The target is the bacterial tRNA (adenosine(37)-N6)-dimethylallyltransferase MiaA.

Target sequence: MNALVFGIKWERPVLRERITLRLKQRLDQGLIEEVERLHQEGVSWASLHFYGLEYRFIAAHLQGELNKNDMYQKLNSAIHTFAKQQEKWFRRMERKGVDIHWLDGEGDVLDQARSYL

Starting minibinder sequence: QSLAEDLSDFKFKTYKLQEGEYSEEAEEKFLKLFKEFSEKHPNVALILGLPPEGPFVIDNPKNQ

Predicted structure:
């Protein structure tokens, strides 16, 4: 494999804070309304449960299975778990011989990547 | 299929693999998707990370 790969590295406390902040921002920007609109346009609840973590927990909320606070807490927890699994995958890719160039997430990652190229 | 469409497809398929329980089969599928994307698009580099930071592509002048 000769592809050039960059990974984004975060210190653990910063990563945790970013995950929570991003979820809050997506909810403030109408994520629940986006899922509701998709269902009103004909996307089944089953399909929404398949699309991913955010859609699954929000669909459960819209179906009355979770109140909004429980949906938020459970979804935030699930995203943190997913981030740990994703980090595990990146490390295993390196052990399989993928050459990953790690960029500092707190810097300008696009500028760092372009400087390497 | 365009680079943007291939990237969107790569993102979704790798997300679905990583959402499930880890297995050697799932890891092999992930690496196959990565290889196929990289071979089809040798002029770009993948930047991996959590949304919204990734995955992205940028031009790779070493392969141009």
């Amino acid at each position: 494999m000769n592809a050039l790969v960059f990974g984004i590295k975060w210190e653990r406390p910063v990563l945790r804070e970013r995950i929570t902040l991003r979820l809050k921002q997506r909810l403030d920007q109408g994520l629940i309304e986006e899922v509701e609109r998709l269902h009103q346009e004909g996307v089944s609840w089953a399909s929404l449960h398949f699309y991913g973590l955010e859609y699954r927990f929000i669909a459960a909320h819209l179906q009355g299975e979770l109140n909004k606070n429980d949906m938020y807490q459970k979804l935030n927890s699930a995203i943190h778990t997913f981030a740990k699994q994703q980090e595990k995958w990146f490390r295993r890719m390196e052990r399989k011989g993928v050459d990953i160039h790690w960029l500092d997430g707190e810097g300008d990652v696009l500028d760092q990547a372009r400087s390497y190229l | 299929q365009s680079l943007a469409e291939d990237l969107s497809d790569f993102k979704f398929k790798t997300y679905k693999l990583q959402e499930g329980e880890y297995s050697e089969e799932a890891e092999e599928k992930f690496l196959k998707l990565f290889k196929e994307f990289s071979e089809k698009h040798p002029n770009v580099a993948l930047i991996l990370g959590l949304p919204p930071e990734g995955p992205f592509v940028i031009d790779n002048p070493k392969n141009q």

All structures and outcomes here are computed by a structural model, so they are plausible predictions that no measurement has verified.

## Trial 1: K16H and L17F

Once K16H and L17F are made in the starting design's first helix, the predicted interaction is severely undermined. Binder Lys16 lies against target Phe50 and hydrogen-bonds to its backbone, while binder Leu17 only grazes target Trp89. Histidine may lack lysine's reach, but the variant cannot be placed reliably, so the cause is uncertain.

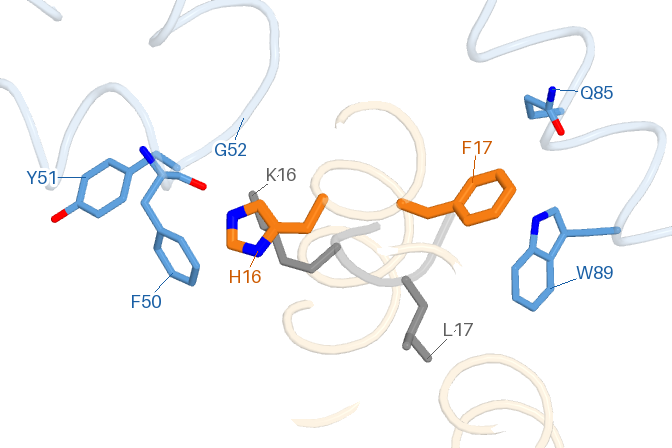
K16H and L17F, overlaid on the earlier pose, with old side chains gray, new ones orange and target residues, including Phe50 and Trp89, blue. Only one of the repeated predictions is pictured each time, with dashes for its possible hydrogen bonds; the text goes by what most predictions agree on, which may be fewer bonds.

## Trial 2: K16R and Q18M

After K16R and Q18M, the predicted affinity is higher, and this variant becomes the incumbent. Binder Arg16 still touches target Phe50 but loses the backbone hydrogen bond. Binder Met18 occupies glutamine's place against target Phe82, Gln86 and Trp89, giving up a hydrogen bond to Gln86. A flexible, nonpolar chain plausibly suits this aromatic surface, though neither substitution is tested alone.

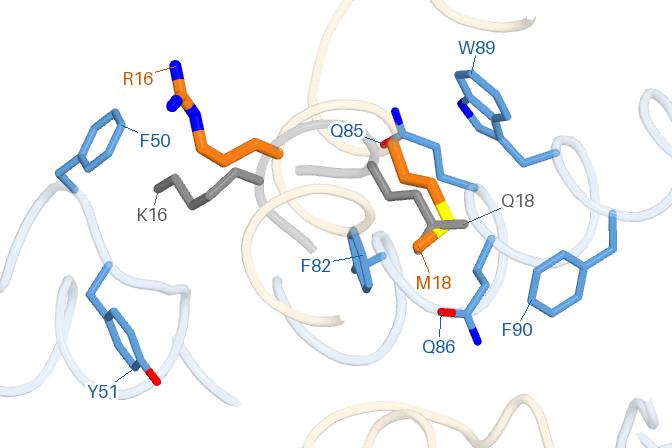
Q18M and K16R beside target Phe50, Phe82, Gln86 and Trp89.

## Trial 3: E19W and K35E

E19W with K35E versus the incumbent: weaker predicted binding. In the first helix, binder Trp19 spreads over target Leu53, Ala78 and Phe82, but sacrifices glutamate's salt bridge to target Arg56. In the second helix, binder position 35 loses its contact with target Met1. The added nonpolar surface apparently does not repay these losses.

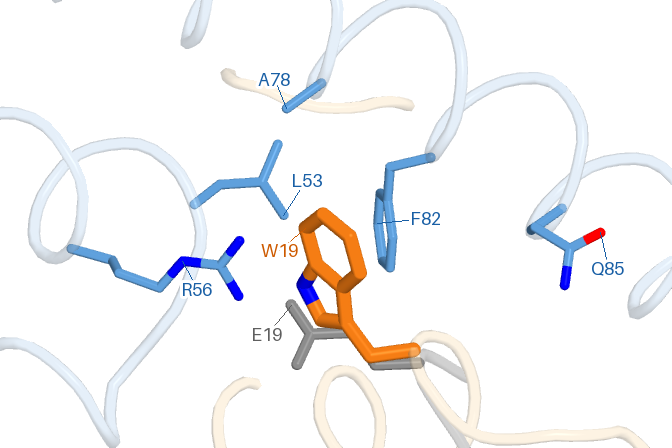
E19W among target Leu53, Arg56, Ala78 and Phe82.

## Trial 4: Y15I and E19W

Once Y15I and E19W are made, the modelled interaction is greatly undermined, and no dependable pose emerges. In the incumbent, binder Tyr15 and Glu19 both touch target Phe82, and Glu19 pairs with target Arg56. E19W does less harm in its previous pairing, which hints that replacing the tyrosine ring with a shorter, branched chain adds to the damage.

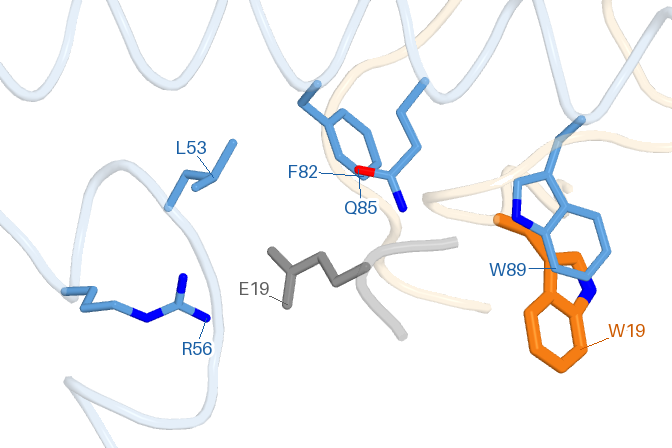
E19W, overlaid on the earlier pose, near target Leu53, Arg56 and Phe82.

## Trial 5: F12K, M18F and D59Y

After F12K, M18F and D59Y, the computed affinity is lower. Binder Phe12, in the first helix, rests against target Phe50 and Tyr51, whereas lysine only brushes Tyr51. Binder Phe18 meets the same partners as methionine, and position 59, in the second strand, remains marginal to target Leu117. The lost aromatic packing is the most visible explanation.

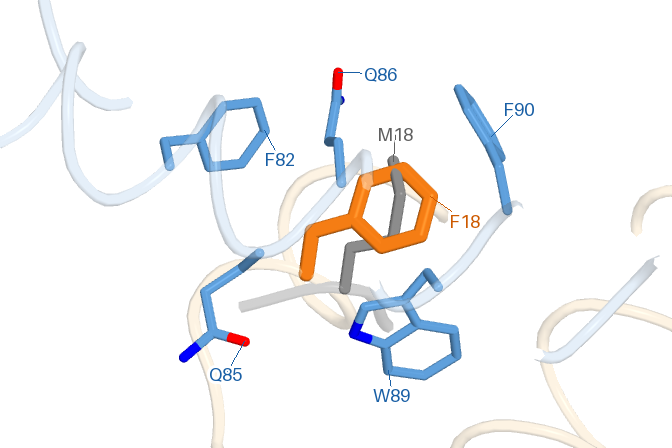
M18F against target Phe82, Gln86 and Trp89.

## Trial 6: R16K, K29E and L50N

R16K, K29E and L50N versus the incumbent: stronger predicted binding, so all three carry forward. The restored binder Lys16 recovers its hydrogen bond to the backbone of target Phe50, despite the like charge of target Arg56 nearby. In the loop after the first strand, binder Asn50 trades leucine's contacts with target Trp10 and Leu15 for contact with target Ile8 and a hydrogen bond to target Arg18. Binder position 29 has no stable partner before or after. The added hydrogen bonds may account for the gain.

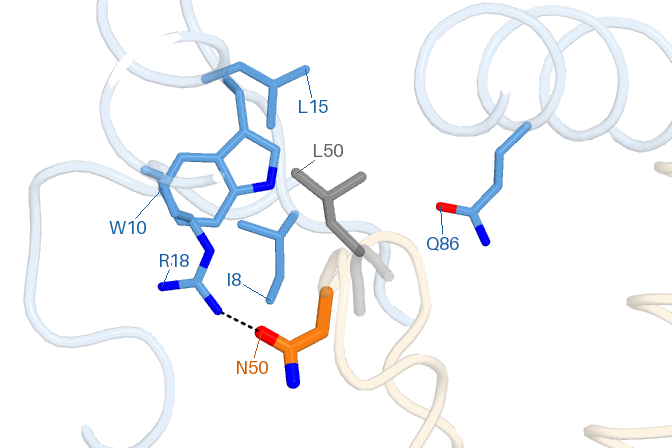
L50N near target Ile8, Trp10, Leu15 and Arg18.

## Trial 7: F12K and E27L

Once F12K and E27L are made, the predicted interaction is undermined. In the second helix, binder Leu27 keeps glutamate's contact with target Lys96 and adds target Trp89. Binder Lys12, however, disengages from target Phe50 and Tyr51. This repeat suggests that their rings prefer a nonpolar partner, although removing an acid beside Lys96 could also matter.

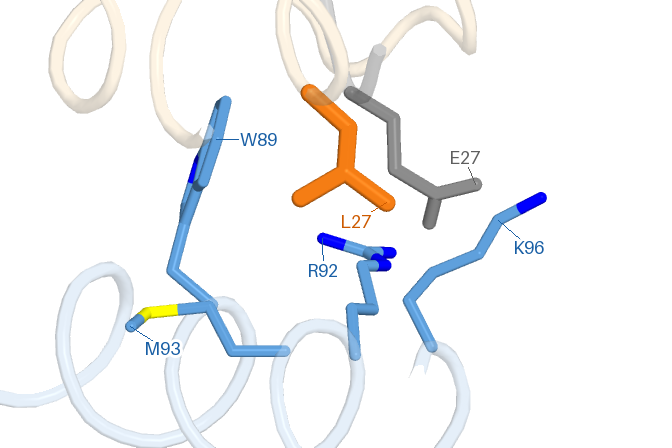
E27L beside target Trp89 and Lys96.

## Trial 8: E27M, L31F and L46A

After E27M, L31F and L46A, the modelled affinity is much lower. Binder Met27 extends to target Trp89 and Met93, and binder Phe31 reaches beyond Met93 to target Met1, Lys96 and Val98, while binder Phe34 loses Met93. In the first strand, binder Ala46 keeps the backbone hydrogen bonds to target Leu4 and Phe6. These contacts do not explain so large a drop; crowding, or poorer support within the binder without Leu46, is possible.

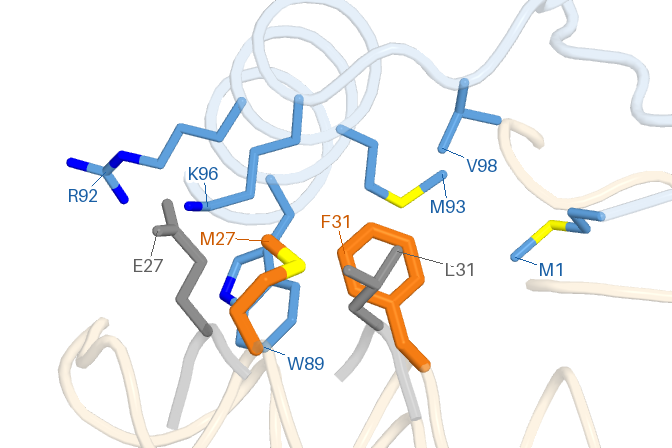
E27M and L31F around target Met1, Trp89, Met93, Lys96 and Val98.

## Trial 9: M18D and P52Q

M18D with P52Q versus the incumbent: far weaker predicted binding. Binder Asp18 retains target Phe82 but loses target Gln86 and Trp89. In the loop, binder Gln52 keeps proline's contacts with target Arg22 and Ile79 and adds a hydrogen bond to the backbone of target Ile19. The likelier liability is the short, charged aspartate, which is costly to shield from water among aromatic rings.

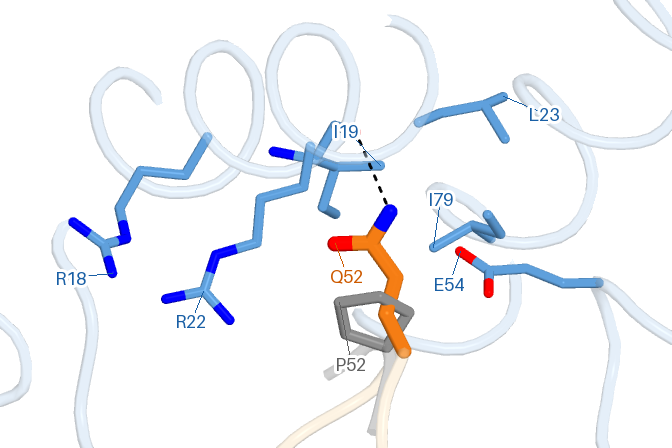
P52Q near target Ile19, Arg22 and Ile79.

## Trial 10: A45V and E53A

Once A45V and E53A are made, the computed interaction is sharply undermined. Binder Ala45, in the first strand, touches target Leu4 and Phe6, while valine touches only Phe6. In the loop, binder Ala53 forfeits glutamate's salt bridges to target Arg18 and Arg22. Lost charge pairing and a poorer fit between the strands could both contribute.

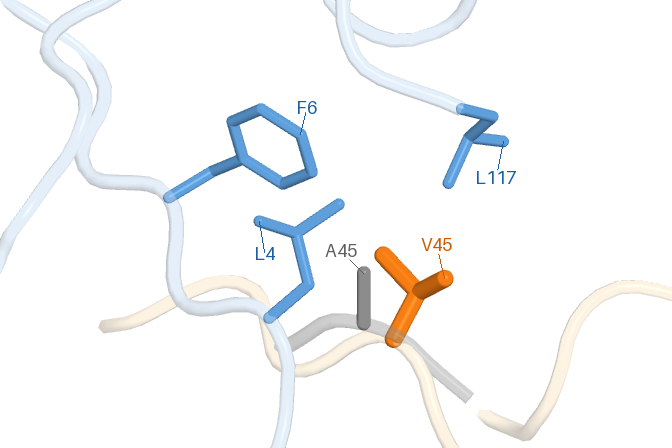
A45V beside target Leu4 and Phe6.

## Trial 11: A26V, E27Y and L31W

After A26V, E27Y and L31W, all in the second helix, the predicted affinity is lower. Binder Val26 stays against target Trp89, binder Tyr27 adds target Trp89 and Met93, and binder Trp31 adds target Val98. The salt bridge from binder Glu28 to target Lys96 disappears, though binder Glu24 forms one instead. Again, extra bulk on this face brings no benefit, for reasons the contacts leave unclear.

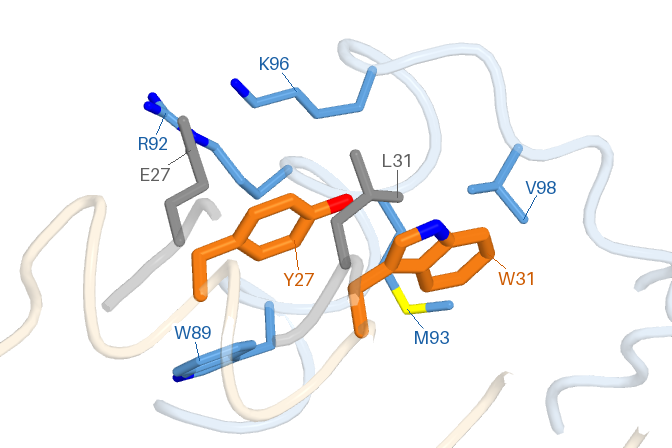
E27Y and L31W near target Trp89, Met93, Lys96 and Val98.

## Trial 12: F30G and A45E

F30G with A45E versus the incumbent: weaker predicted binding. Binder Phe30, in the second helix, covers target Trp89 and Met93, whereas glycine scarcely reaches Trp89, and binder Tyr22 loses that ring too. Glycine probably leaves a gap and loosens the helix. Binder Glu45 retains target Leu4 and Phe6 but puts a charge against these nonpolar residues.

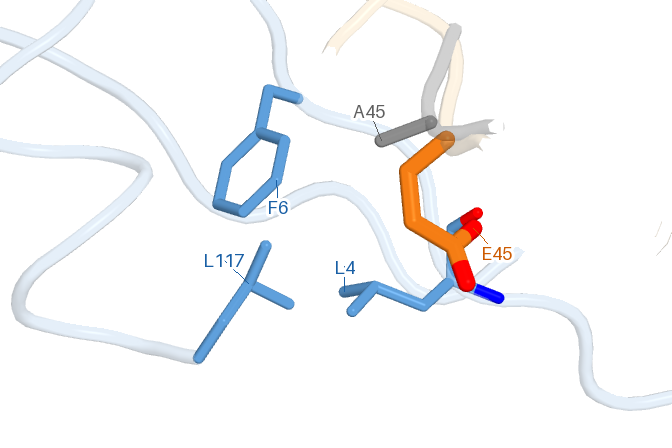
A45E beside target Leu4 and Phe6.

## Trial 13: F12K and L48R

Once F12K and L48R are made, the modelled interaction is heavily undermined. Binder Leu48, in the first strand, nestles against target Val5 and Phe90, with backbone hydrogen bonds to target Phe6 and Ile8. Arginine gains a hydrogen bond to target Gln86 but loses Val5 and the bond to Ile8. Binder Lys12 again hardly engages. This drop exceeds those in the other F12K trials, suggesting that the nonpolar site around binder position 48 tolerates charge poorly.

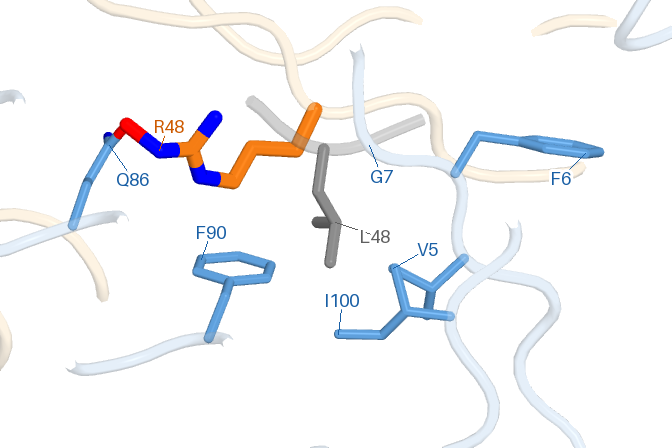
L48R among target Val5, Phe6, Gln86 and Phe90.

## Trial 14: F30M and E53D

After F30M and E53D, the computed affinity is higher, making this the new incumbent. Binder Met30 still covers target Trp89 and Met93, and binder Asp53 keeps the salt bridges to target Arg18 and Arg22. Elsewhere, binder Glu19, Pro52 and Ile58 gain contact with target Phe82, Ile19 and Leu117, respectively. Both substitutions conserve the local chemistry, so the benefit may lie in a subtly better fit.

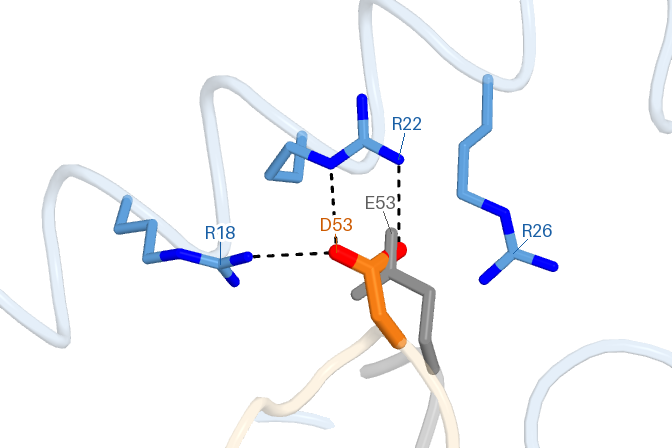
E53D facing target Arg18, Arg22 and Arg26.

## Trial 15: K16R and L31R

K16R with L31R versus the incumbent: much weaker predicted binding. The binder adopts a different pose, in which neither arginine holds a stable contact. Binder Lys16's hold on target Phe50 is gone, as is binder Leu31's on target Met93 and Lys96. Since Arg16 is tolerated in trial 2, suspicion falls on Arg31, which would bring positive charge next to Lys96 in the old pose.

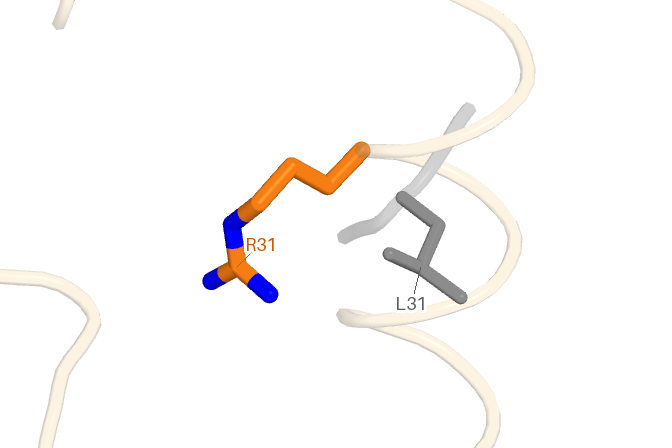
L31R, with the old binder overlaid on the new pose and no target residue near enough to show.

## Trial 16: L31N, D53H and I58M

Once L31N, D53H and I58M are made, the predicted interaction is undermined. The polar binder Asn31 loses target Met93 and Lys96, and binder Met30 also leaves Met93. Binder His53 hydrogen-bonds to target Arg22 but does not replace the salt bridges. In the second strand, binder Met58 reaches beyond target Leu117 to Ala113 and Arg114, apparently too little compensation.

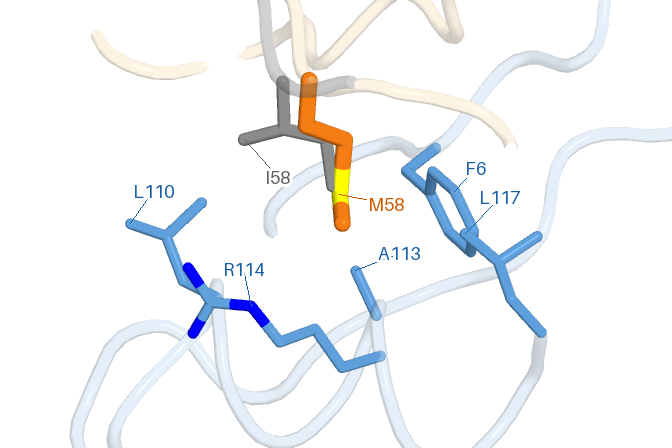
I58M near target Ala113, Arg114 and Leu117.

## Trial 17: P51A and P52E

After P51A and P52E, the modelled affinity is higher, and both substitutions are kept. Binder position 51 shifts from target Leu15 and Ala83 to target Ile19, and its backbone hydrogen bond moves from target Arg18 to Gln86. Binder Glu52 gives up proline's contacts with target Ile19, Arg22, Ile79 and Arg26 and lies against target Glu54, a like charge. That pairing hardly explains a gain. Removing the prolines may instead let the loop and its surroundings resettle: binder Tyr15 now hydrogen-bonds to target Gln86, and binder Met18 and Phe34 reach target Phe90 and Val98, respectively.

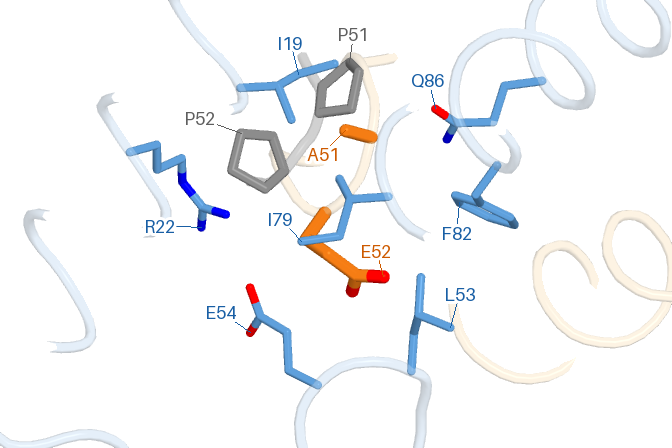
P52E and P51A near target Ile19, Arg22, Glu54 and Gln86.

## The resulting design

The best design overall comes from trial 17 and carries Q18M, K29E, F30M, L50N, P51A, P52E and E53D. Its interface is modelled with confidence, and its predicted binding is far stronger than the starting design's.

Final sequence: QSLAEDLSDFKFKTYKLMEGEYSEEAEEEMLKLFKEFSEKHPNVALILGNAEDGPFVIDNPKNQ

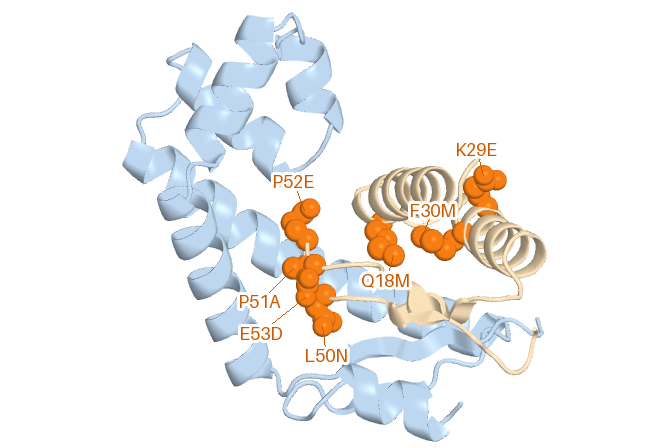
The whole final complex, with the target pale blue, the binder pale orange and side chains that differ from the start as orange spheres.

## What the predictions favor

The predictions favor nonpolar cover for the target's helical surface at Phe82, Trp89, Phe90 and Met93. Binder Tyr15, Met18, Tyr22, Ala26, Met30 and Phe34 supply it, with flexible methionines serving well at 18 and 30. Target Phe50 is best met by an aromatic residue at binder position 12 and a lysine at 16 that reaches its backbone. Acids suit binder position 19, opposite target Arg56, and position 27, beside target Lys96, while leucine fares best of the residues tried at 31.

The binder's first strand pairs with target Leu4 and Phe6 through the backbones of Leu46 and Leu48. The favored side chains here are small at binder position 45 and nonpolar at 47 and 48, with binder Ile58 covering target Ala113 and Leu117. The loop after the first strand accepts polar residues, and binder Asn50 ends up hydrogen-bonded to target Ile8 and Trp10. An acid at binder position 53 is favored while it pairs with target Arg18 and Arg22, although those salt bridges are not seen in the final model.

The predictions argue against charge at binder positions 12, 18 and 48, tryptophan at 19, glycine at 30, polar residues at 31, and bulky nonpolar replacements at 27 and 31, even when they add contacts. Every trial combines substitutions, so these preferences remain inferences about the individual positions.